# Designing a nanobody against a bacterial mRNA interferase

Target, a bacterial mRNA interferase: MVILQGDIYWLHLSEPKGSEPGYSHPVVIISNDSFNISNINTVSVVLLTSNQKWANIIGNVRLLKGEGNLPKSCIANITQITTINKSELGEKIGKLSNSKIEEIIAGINFYIKRRII

Starting nanobody, numbered sequentially along its chain: QVQLVESGGGLVQAGGSLRLSCAASGSISGMNAVGWYRQAPGKERELVAAIFRGGFTDYADSVKGRFTISRDNAKNTVYLQMNSLKPEDTAVYYCNFVRIYERNGYREPSEYWGKGTPVTVSS

Every structure and every effect on binding described here is computed, and none has been measured.

## The CDR3 contact surface

Round 1 applies N32→Q + Y106→S + P109→I to the starting nanobody, and the combination is predicted to diminish binding. In the starting design, CDR1 residue N32 only grazes target I37, while in CDR3, Y106 lies against target K95, L96 and S97, and P109 against target V2 and L4. The variant cannot be placed reliably on the target, so its contacts are unknown and no single mutation can be blamed. The starting design remains the current lead.

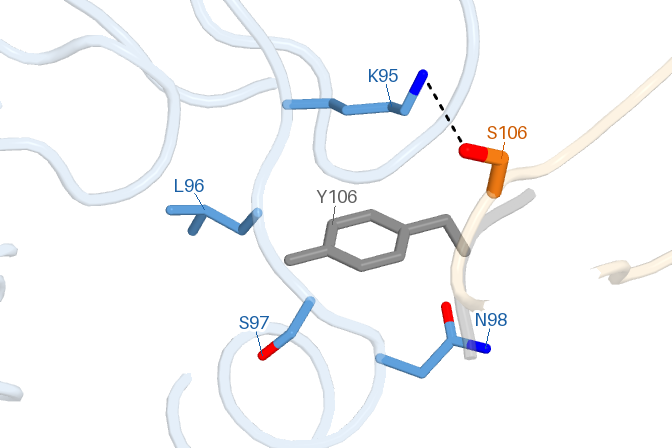
Y106→S beside target K95, L96, S97 and N98, with the old side chain gray, the new one orange and target residues blue. Here and below, any dashes link polar atoms that lie close in one sampled model; the description keeps to bonds found in a majority of the models.

In round 2, V98→F + I100→Y + Y106→I is expected to hurt. Binder V98 normally rests on target V2, and I100 on target L4 and D33. Two compact CDR3 side chains become aromatic rings, which may crowd this patch, while position 106 loses its ring. With no dependable model of the complex, crowding is only a guess.

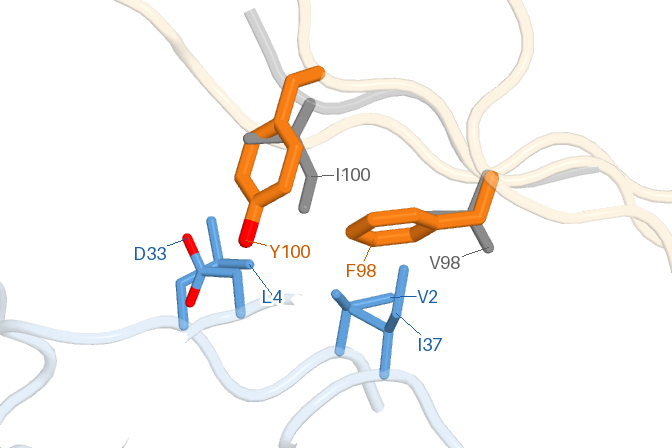
I100→Y and V98→F, overlaid on the earlier design's pose, with target V2, L4, D33 and I37.

Round 3 makes one CDR3 mutation, E111→L, which is expected to reduce affinity. The glutamate lies against target V2, so leucine might seem a natural partner, yet the variant finds no convincing binding position. Glutamate can offer its methylene groups to a hydrophobic neighbor while keeping its tip in water, and that dual character may matter here.

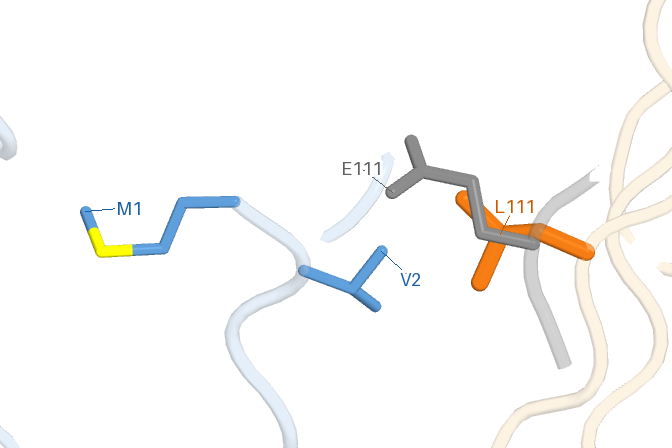
E111→L near target M1 and V2.

## CDR2 and the surface around target D33 to N39

F52→V, the mutation in round 4, is predicted to boost binding. At this CDR2 position, phenylalanine contacts target I37 and S38. Valine keeps both and adds target S34, and binder D58 gains a hydrogen bond to the backbone of target N39. The smaller side chain may let CDR2 settle more comfortably against this stretch. The variant becomes the current lead.

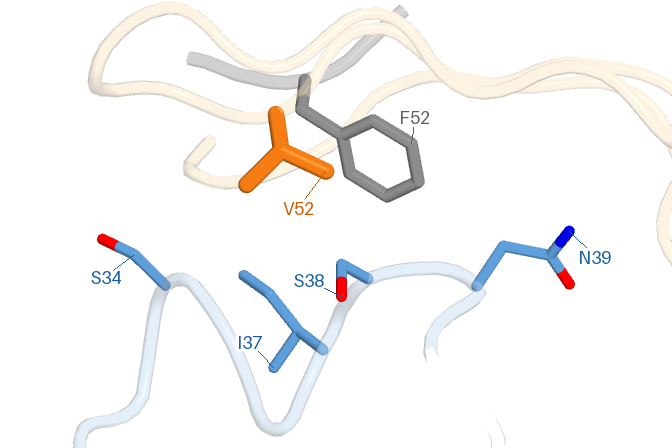
F52→V with target S34, I37, S38 and N39.

Round 5 reverses a CDR3 charge with R107→E, and affinity is expected to fall sharply. In the current lead, R107 forms a salt bridge with target D33, a hydrogen bond with target Q5 and a backbone hydrogen bond with target K95. The variant has no trustworthy pose. Glutamate would put a negative charge near the aspartate, plausibly turning attraction into repulsion.

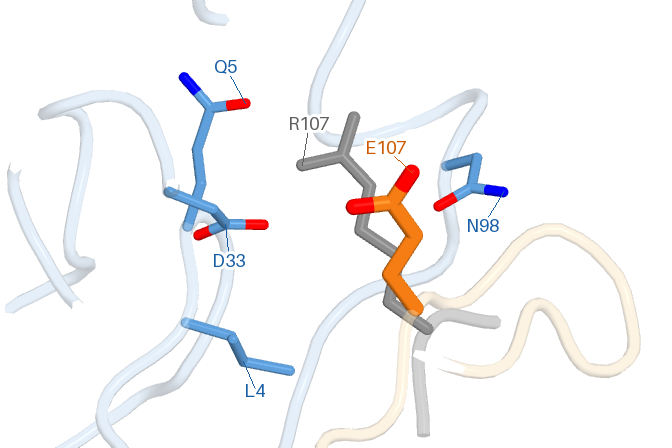
R107→E, overlaid on the earlier design's pose, with target L4, Q5, D33 and N98.

The pair in round 6, A33→P + I100→T, is predicted to be very harmful. Binder A33, in CDR1, scarcely reaches target I37, whereas I100 now nestles among target L4, D33 and I37. The model cannot settle on a complex. Proline could distort CDR1, and threonine offers less hydrophobic surface than isoleucine, but the round does not separate these possibilities.

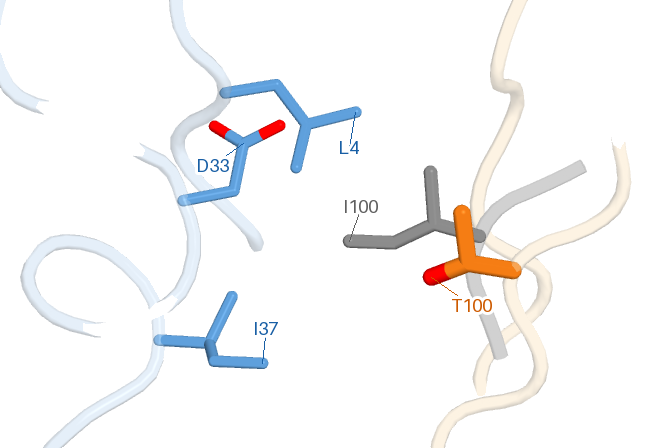
I100→T, overlaid on the earlier design's pose, with target L4, D33 and I37.

Round 7 combines V52→Y + Y106→Q + P109→A, which is expected to enhance affinity. Y52 gives up the contact with target S34, keeps I37 and S38, and hydrogen-bonds to the backbone of target N39. Q106 trades tyrosine's broad contact with target K95 through S97 for a narrower one with K95, including a hydrogen bond to its backbone. A109 touches target V2 and L4 as proline did, and binder R107 loses its bond to target Q5.

The new bonds to the target's backbone may account for the gain, though the credit belongs to the set. All three mutations pass into the current lead.

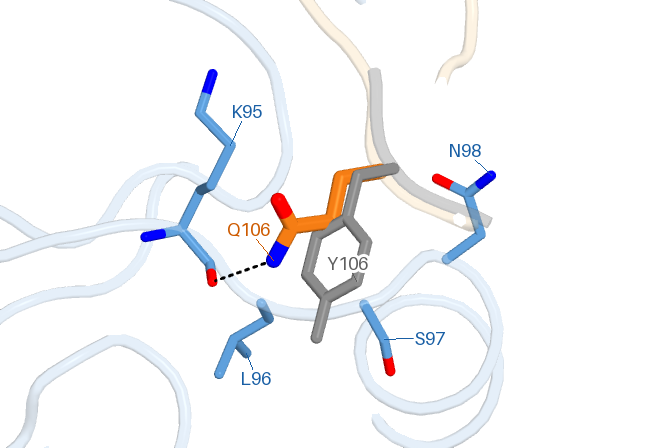
Y106→Q with target K95, L96, S97 and N98.

In round 8, I100→S is predicted to diminish binding greatly. Isoleucine fits against target L4, D33 and I37, while serine hardly reaches any of them. Elsewhere, binder N32 and V98 pick up target I37, E102 gains contact with target N98, and E111 loses target V2. The new contacts apparently cannot make up for removing the hydrophobic bulk at position 100.

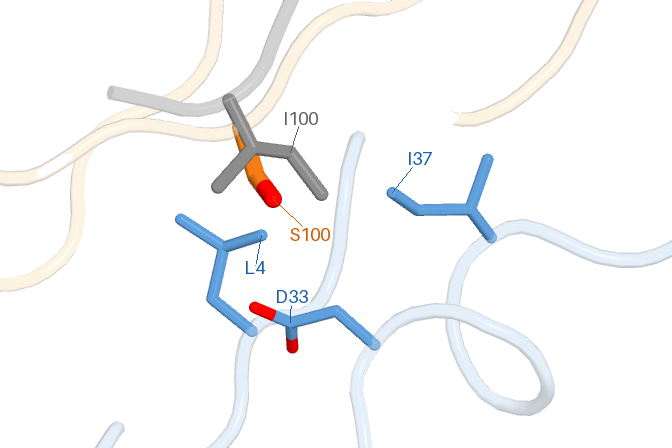
I100→S with target L4, D33 and I37.

Round 9 brings D58→L + E111→G and is expected to hurt badly. In the current lead, CDR2 residue D58 only brushes target N39, and E111 rests on target V2. No credible pose emerges for the variant. Leucine removes a polar group beside an asparagine, and glycine removes a side chain and loosens the backbone, so either could contribute.

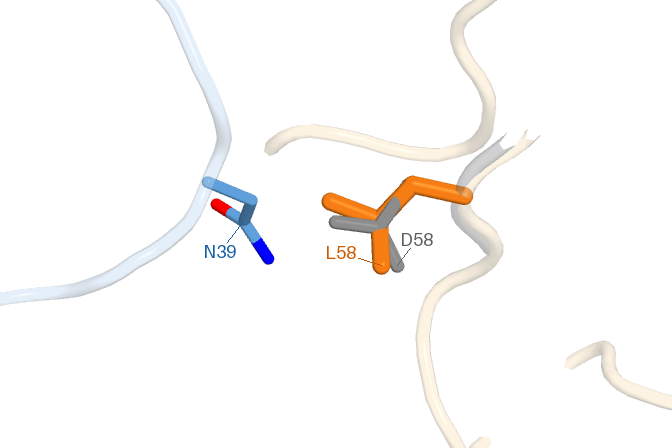
D58→L, overlaid on the earlier design's pose, with target N39.

## Around target V2 and L4

With E111→F in round 10, a large loss of affinity is predicted. Glutamate's contact with target V2 gives way to a complex too uncertain to interpret. Leucine and phenylalanine have now each been unfavorable on their own, which suggests that a hydrophobic neighbor on the target is not enough reason to make position 111 hydrophobic.

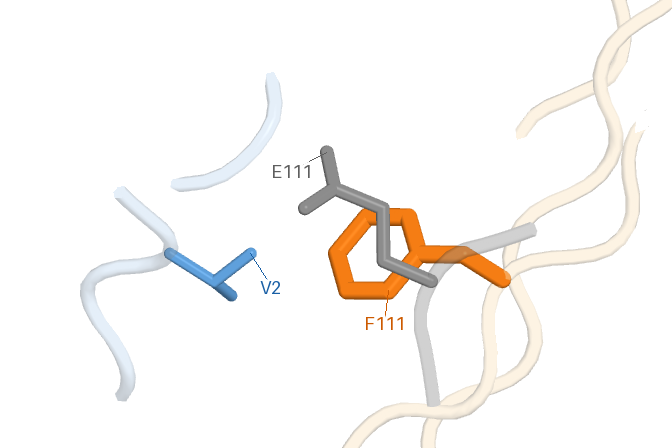
E111→F beside target V2.

Round 11 pairs V98→I + E111→Q, and this is expected to help. Both binder positions contact target V2 before and after, and R107 gains a backbone hydrogen bond with target N98. Isoleucine adds a little hydrophobic bulk, while glutamine keeps glutamate's shape and polarity without its charge. Either could improve the fit, and their effects are not isolated. The current lead takes on both.

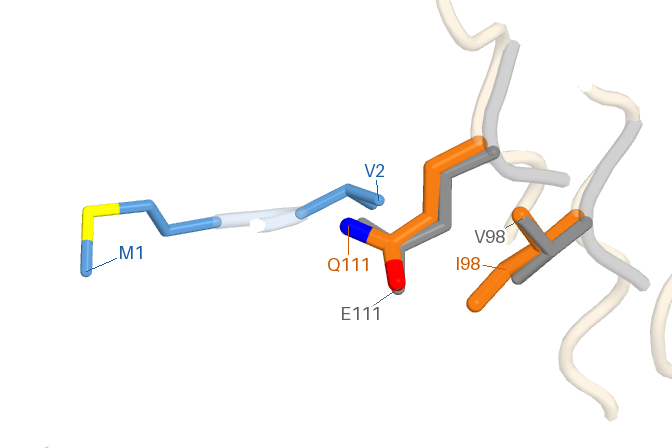
E111→Q and V98→I with target M1 and V2.

I100→Y, tested alone in round 12, is predicted to be strongly harmful. Tyrosine contacts the same target residues as isoleucine: L4, D33 and I37. The variant even gains a hydrogen bond from binder D58 to the backbone of target N39 and a salt bridge from binder E108 to target K95. The contacts do not explain the loss, although a large, flat ring may suit this site less well than a compact aliphatic side chain.

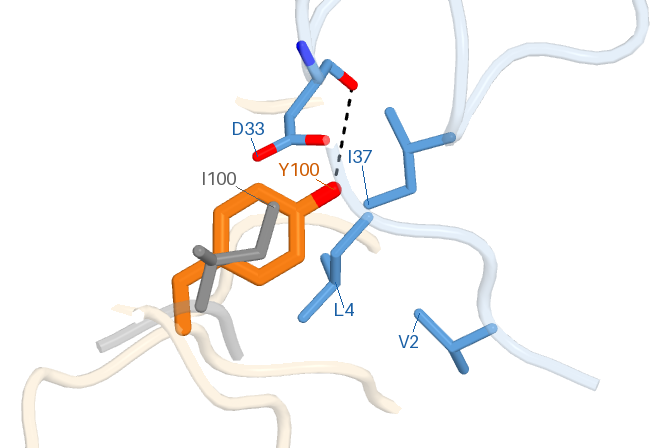
I100→Y with target V2, L4, D33 and I37.

## CDR3 from target V2 across to K95 and N98

Round 13 introduces R107→V, which is expected to reduce affinity severely. Valine keeps the backbone hydrogen bond with target K95, but the salt bridge with target D33 disappears. So does the backbone bond with target N98, along with one that binder G105 makes to the same residue. Taken with round 5, this suggests that avoiding repulsion is insufficient, and that the site calls for arginine's reach and positive charge.

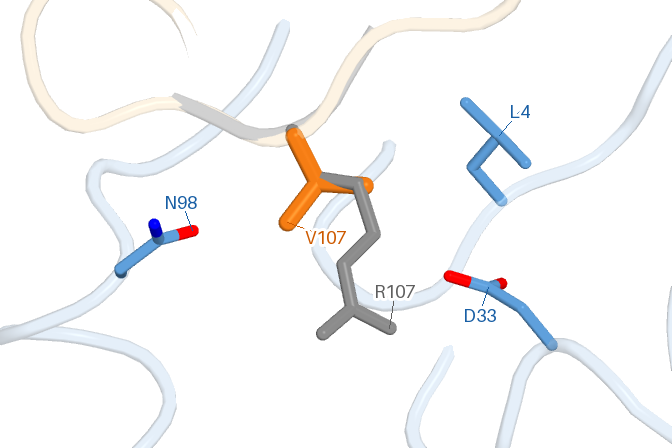
R107→V with target L4, D33 and N98.

In round 14, I98→P is predicted to diminish binding substantially. Isoleucine lies against target V2, while the proline variant cannot be positioned with any certainty. Proline restricts the backbone and has no amide hydrogen to donate, so it may disturb the base of CDR3 as well as this contact.

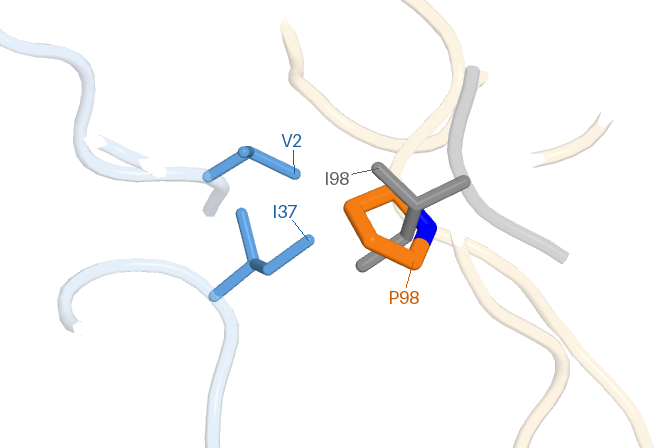
I98→P, overlaid on the earlier design's pose, with target V2 and I37.

Round 15 combines I98→T + I100→V + E108→W and is expected to hurt considerably. Binder T98 no longer holds a consistent contact with the target. V100 keeps target L4 but loses D33 and I37. W108 leans on target K95, where the glutamate only skimmed K95 and L4, and R107 loses its backbone bond with target N98. The thinner packing at binder positions 98 and 100 is a plausible cause, although the tryptophan cannot be ruled out.

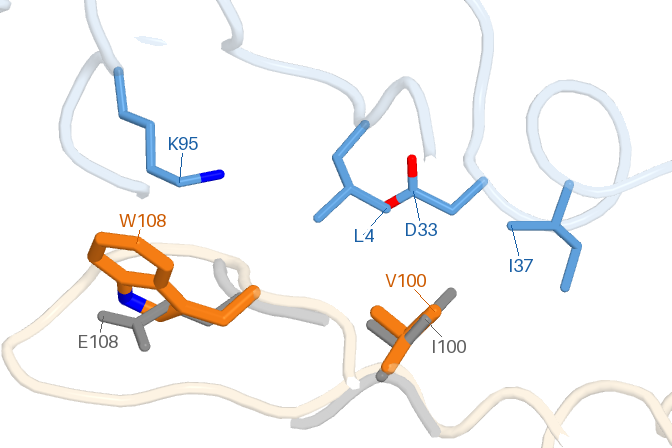
I100→V and E108→W with target L4, D33, I37 and K95.

G105→F, in round 16, is predicted to be harmful. This CDR3 glycine hydrogen-bonds to target N98 through its own backbone. Phenylalanine preserves the backbone-to-backbone bond but loses the additional bond to N98, and its ring gains no contact in return. Glycine probably permits a loop shape that a bulky residue adopts less easily.

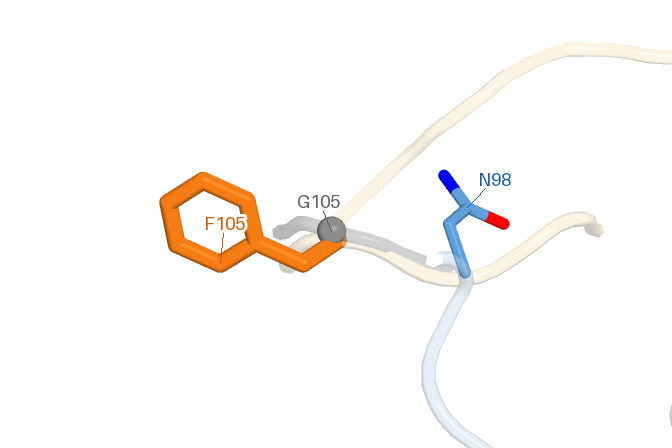
G105→F beside target N98.

Round 17 tries Q106→R, which is expected to leave affinity about the same. Arginine stays against target K95 but lacks glutamine's hydrogen bond to its backbone. Binder E108 gains contact with K95, while R107 loses its backbone bond with target N98. These changes may roughly cancel, and position 106 appears to accept either long polar side chain. The current lead keeps glutamine.

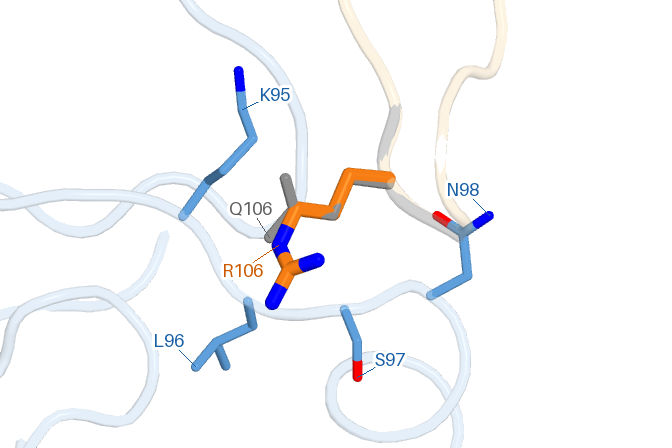
Q106→R with target K95, L96, S97 and N98.

## CDR2 beside target S38

In round 18, Y52→F removes just a hydroxyl group and is predicted to diminish binding markedly. In the current lead, Y52 rests on target S38, and the bond to target N39 seen in round 7 is no longer evident. Phenylalanine touches both target I37 and S38, while binder R107 loses its backbone bond with target N98. These contacts do not readily explain so large an effect. The hydroxyl may suit this polar surface, which would fit phenylalanine also ranking below valine in round 4.

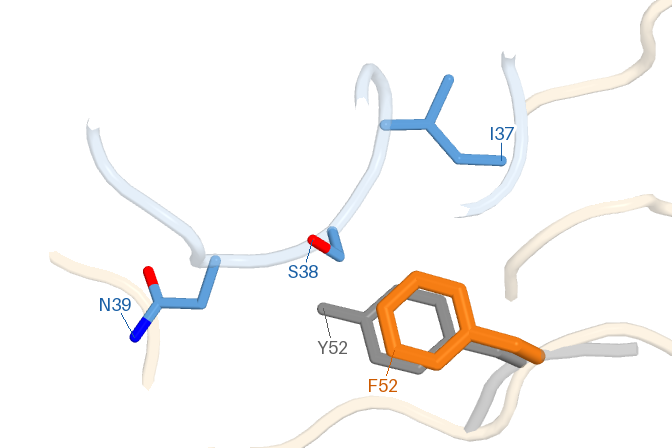
Y52→F with target I37, S38 and N39.

Round 19 applies A33→M + Y52→M + E102→Y, and a steep drop in affinity is expected. Binder M33 only grazes target I37, as alanine did, and M52 adds I37 to the contact with target S38. In CDR3, Y102 lies against target N98 without glutamate's hydrogen bond, and both G105 and R107 lose a backbone bond to that residue. Binder D58 gains a bond to the backbone of target N39, and E108 gains contact with target K95. The frayed network around target N98 may outweigh those gains, but no mutation is isolated.

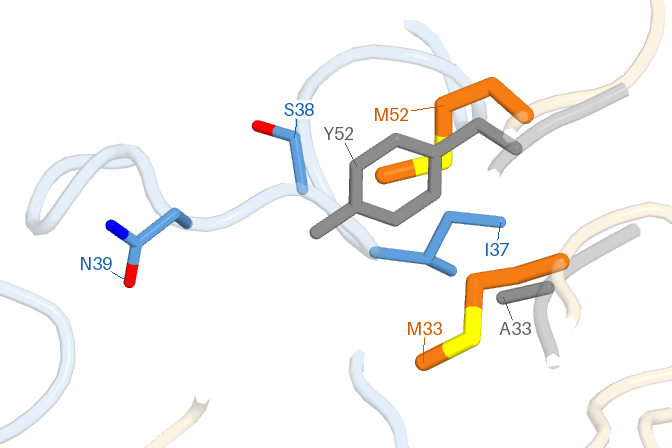
Y52→M and A33→M with target I37, S38 and N39.

## The whole interface

The best design is the one from round 11, which differs from the start by F52→Y + V98→I + Y106→Q + P109→A + E111→Q. It is predicted to bind far better than the starting nanobody, with moderate confidence in the modelled interface.

Its sequence: QVQLVESGGGLVQAGGSLRLSCAASGSISGMNAVGWYRQAPGKERELVAAIYRGGFTDYADSVKGRFTISRDNAKNTVYLQMNSLKPEDTAVYYCNFIRIYERNGQREASQYWGKGTPVTVSS

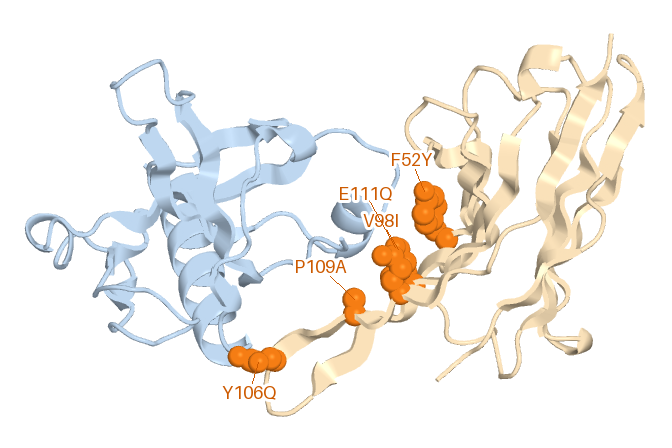
The whole final complex, with the target pale blue, the binder pale orange and side chains that differ from the start as orange spheres.

The predictions favor an interface carried mainly by CDR3. They prefer isoleucine at binder position 100, against target L4, D33 and I37, and arginine at 107, paired with target D33. Around target V2, they favor the combination of aliphatic I98, small A109 and polar Q111. Target N98 is best served by hydrogen bonds from binder E102 and the backbones of G105 and R107, while either glutamine or arginine at 106 suits target K95. Outside CDR3, they favor Y52 beside target S38, with framework L47 resting on target N39.

The predictions argue against serine or tyrosine at binder position 100, loss of the positive charge at 107, proline at 98, a bulky ring at 105, leucine or phenylalanine at 111, and phenylalanine at 52. They favor close-fitting aliphatic side chains on the target's hydrophobic patch, with polar groups kept around it.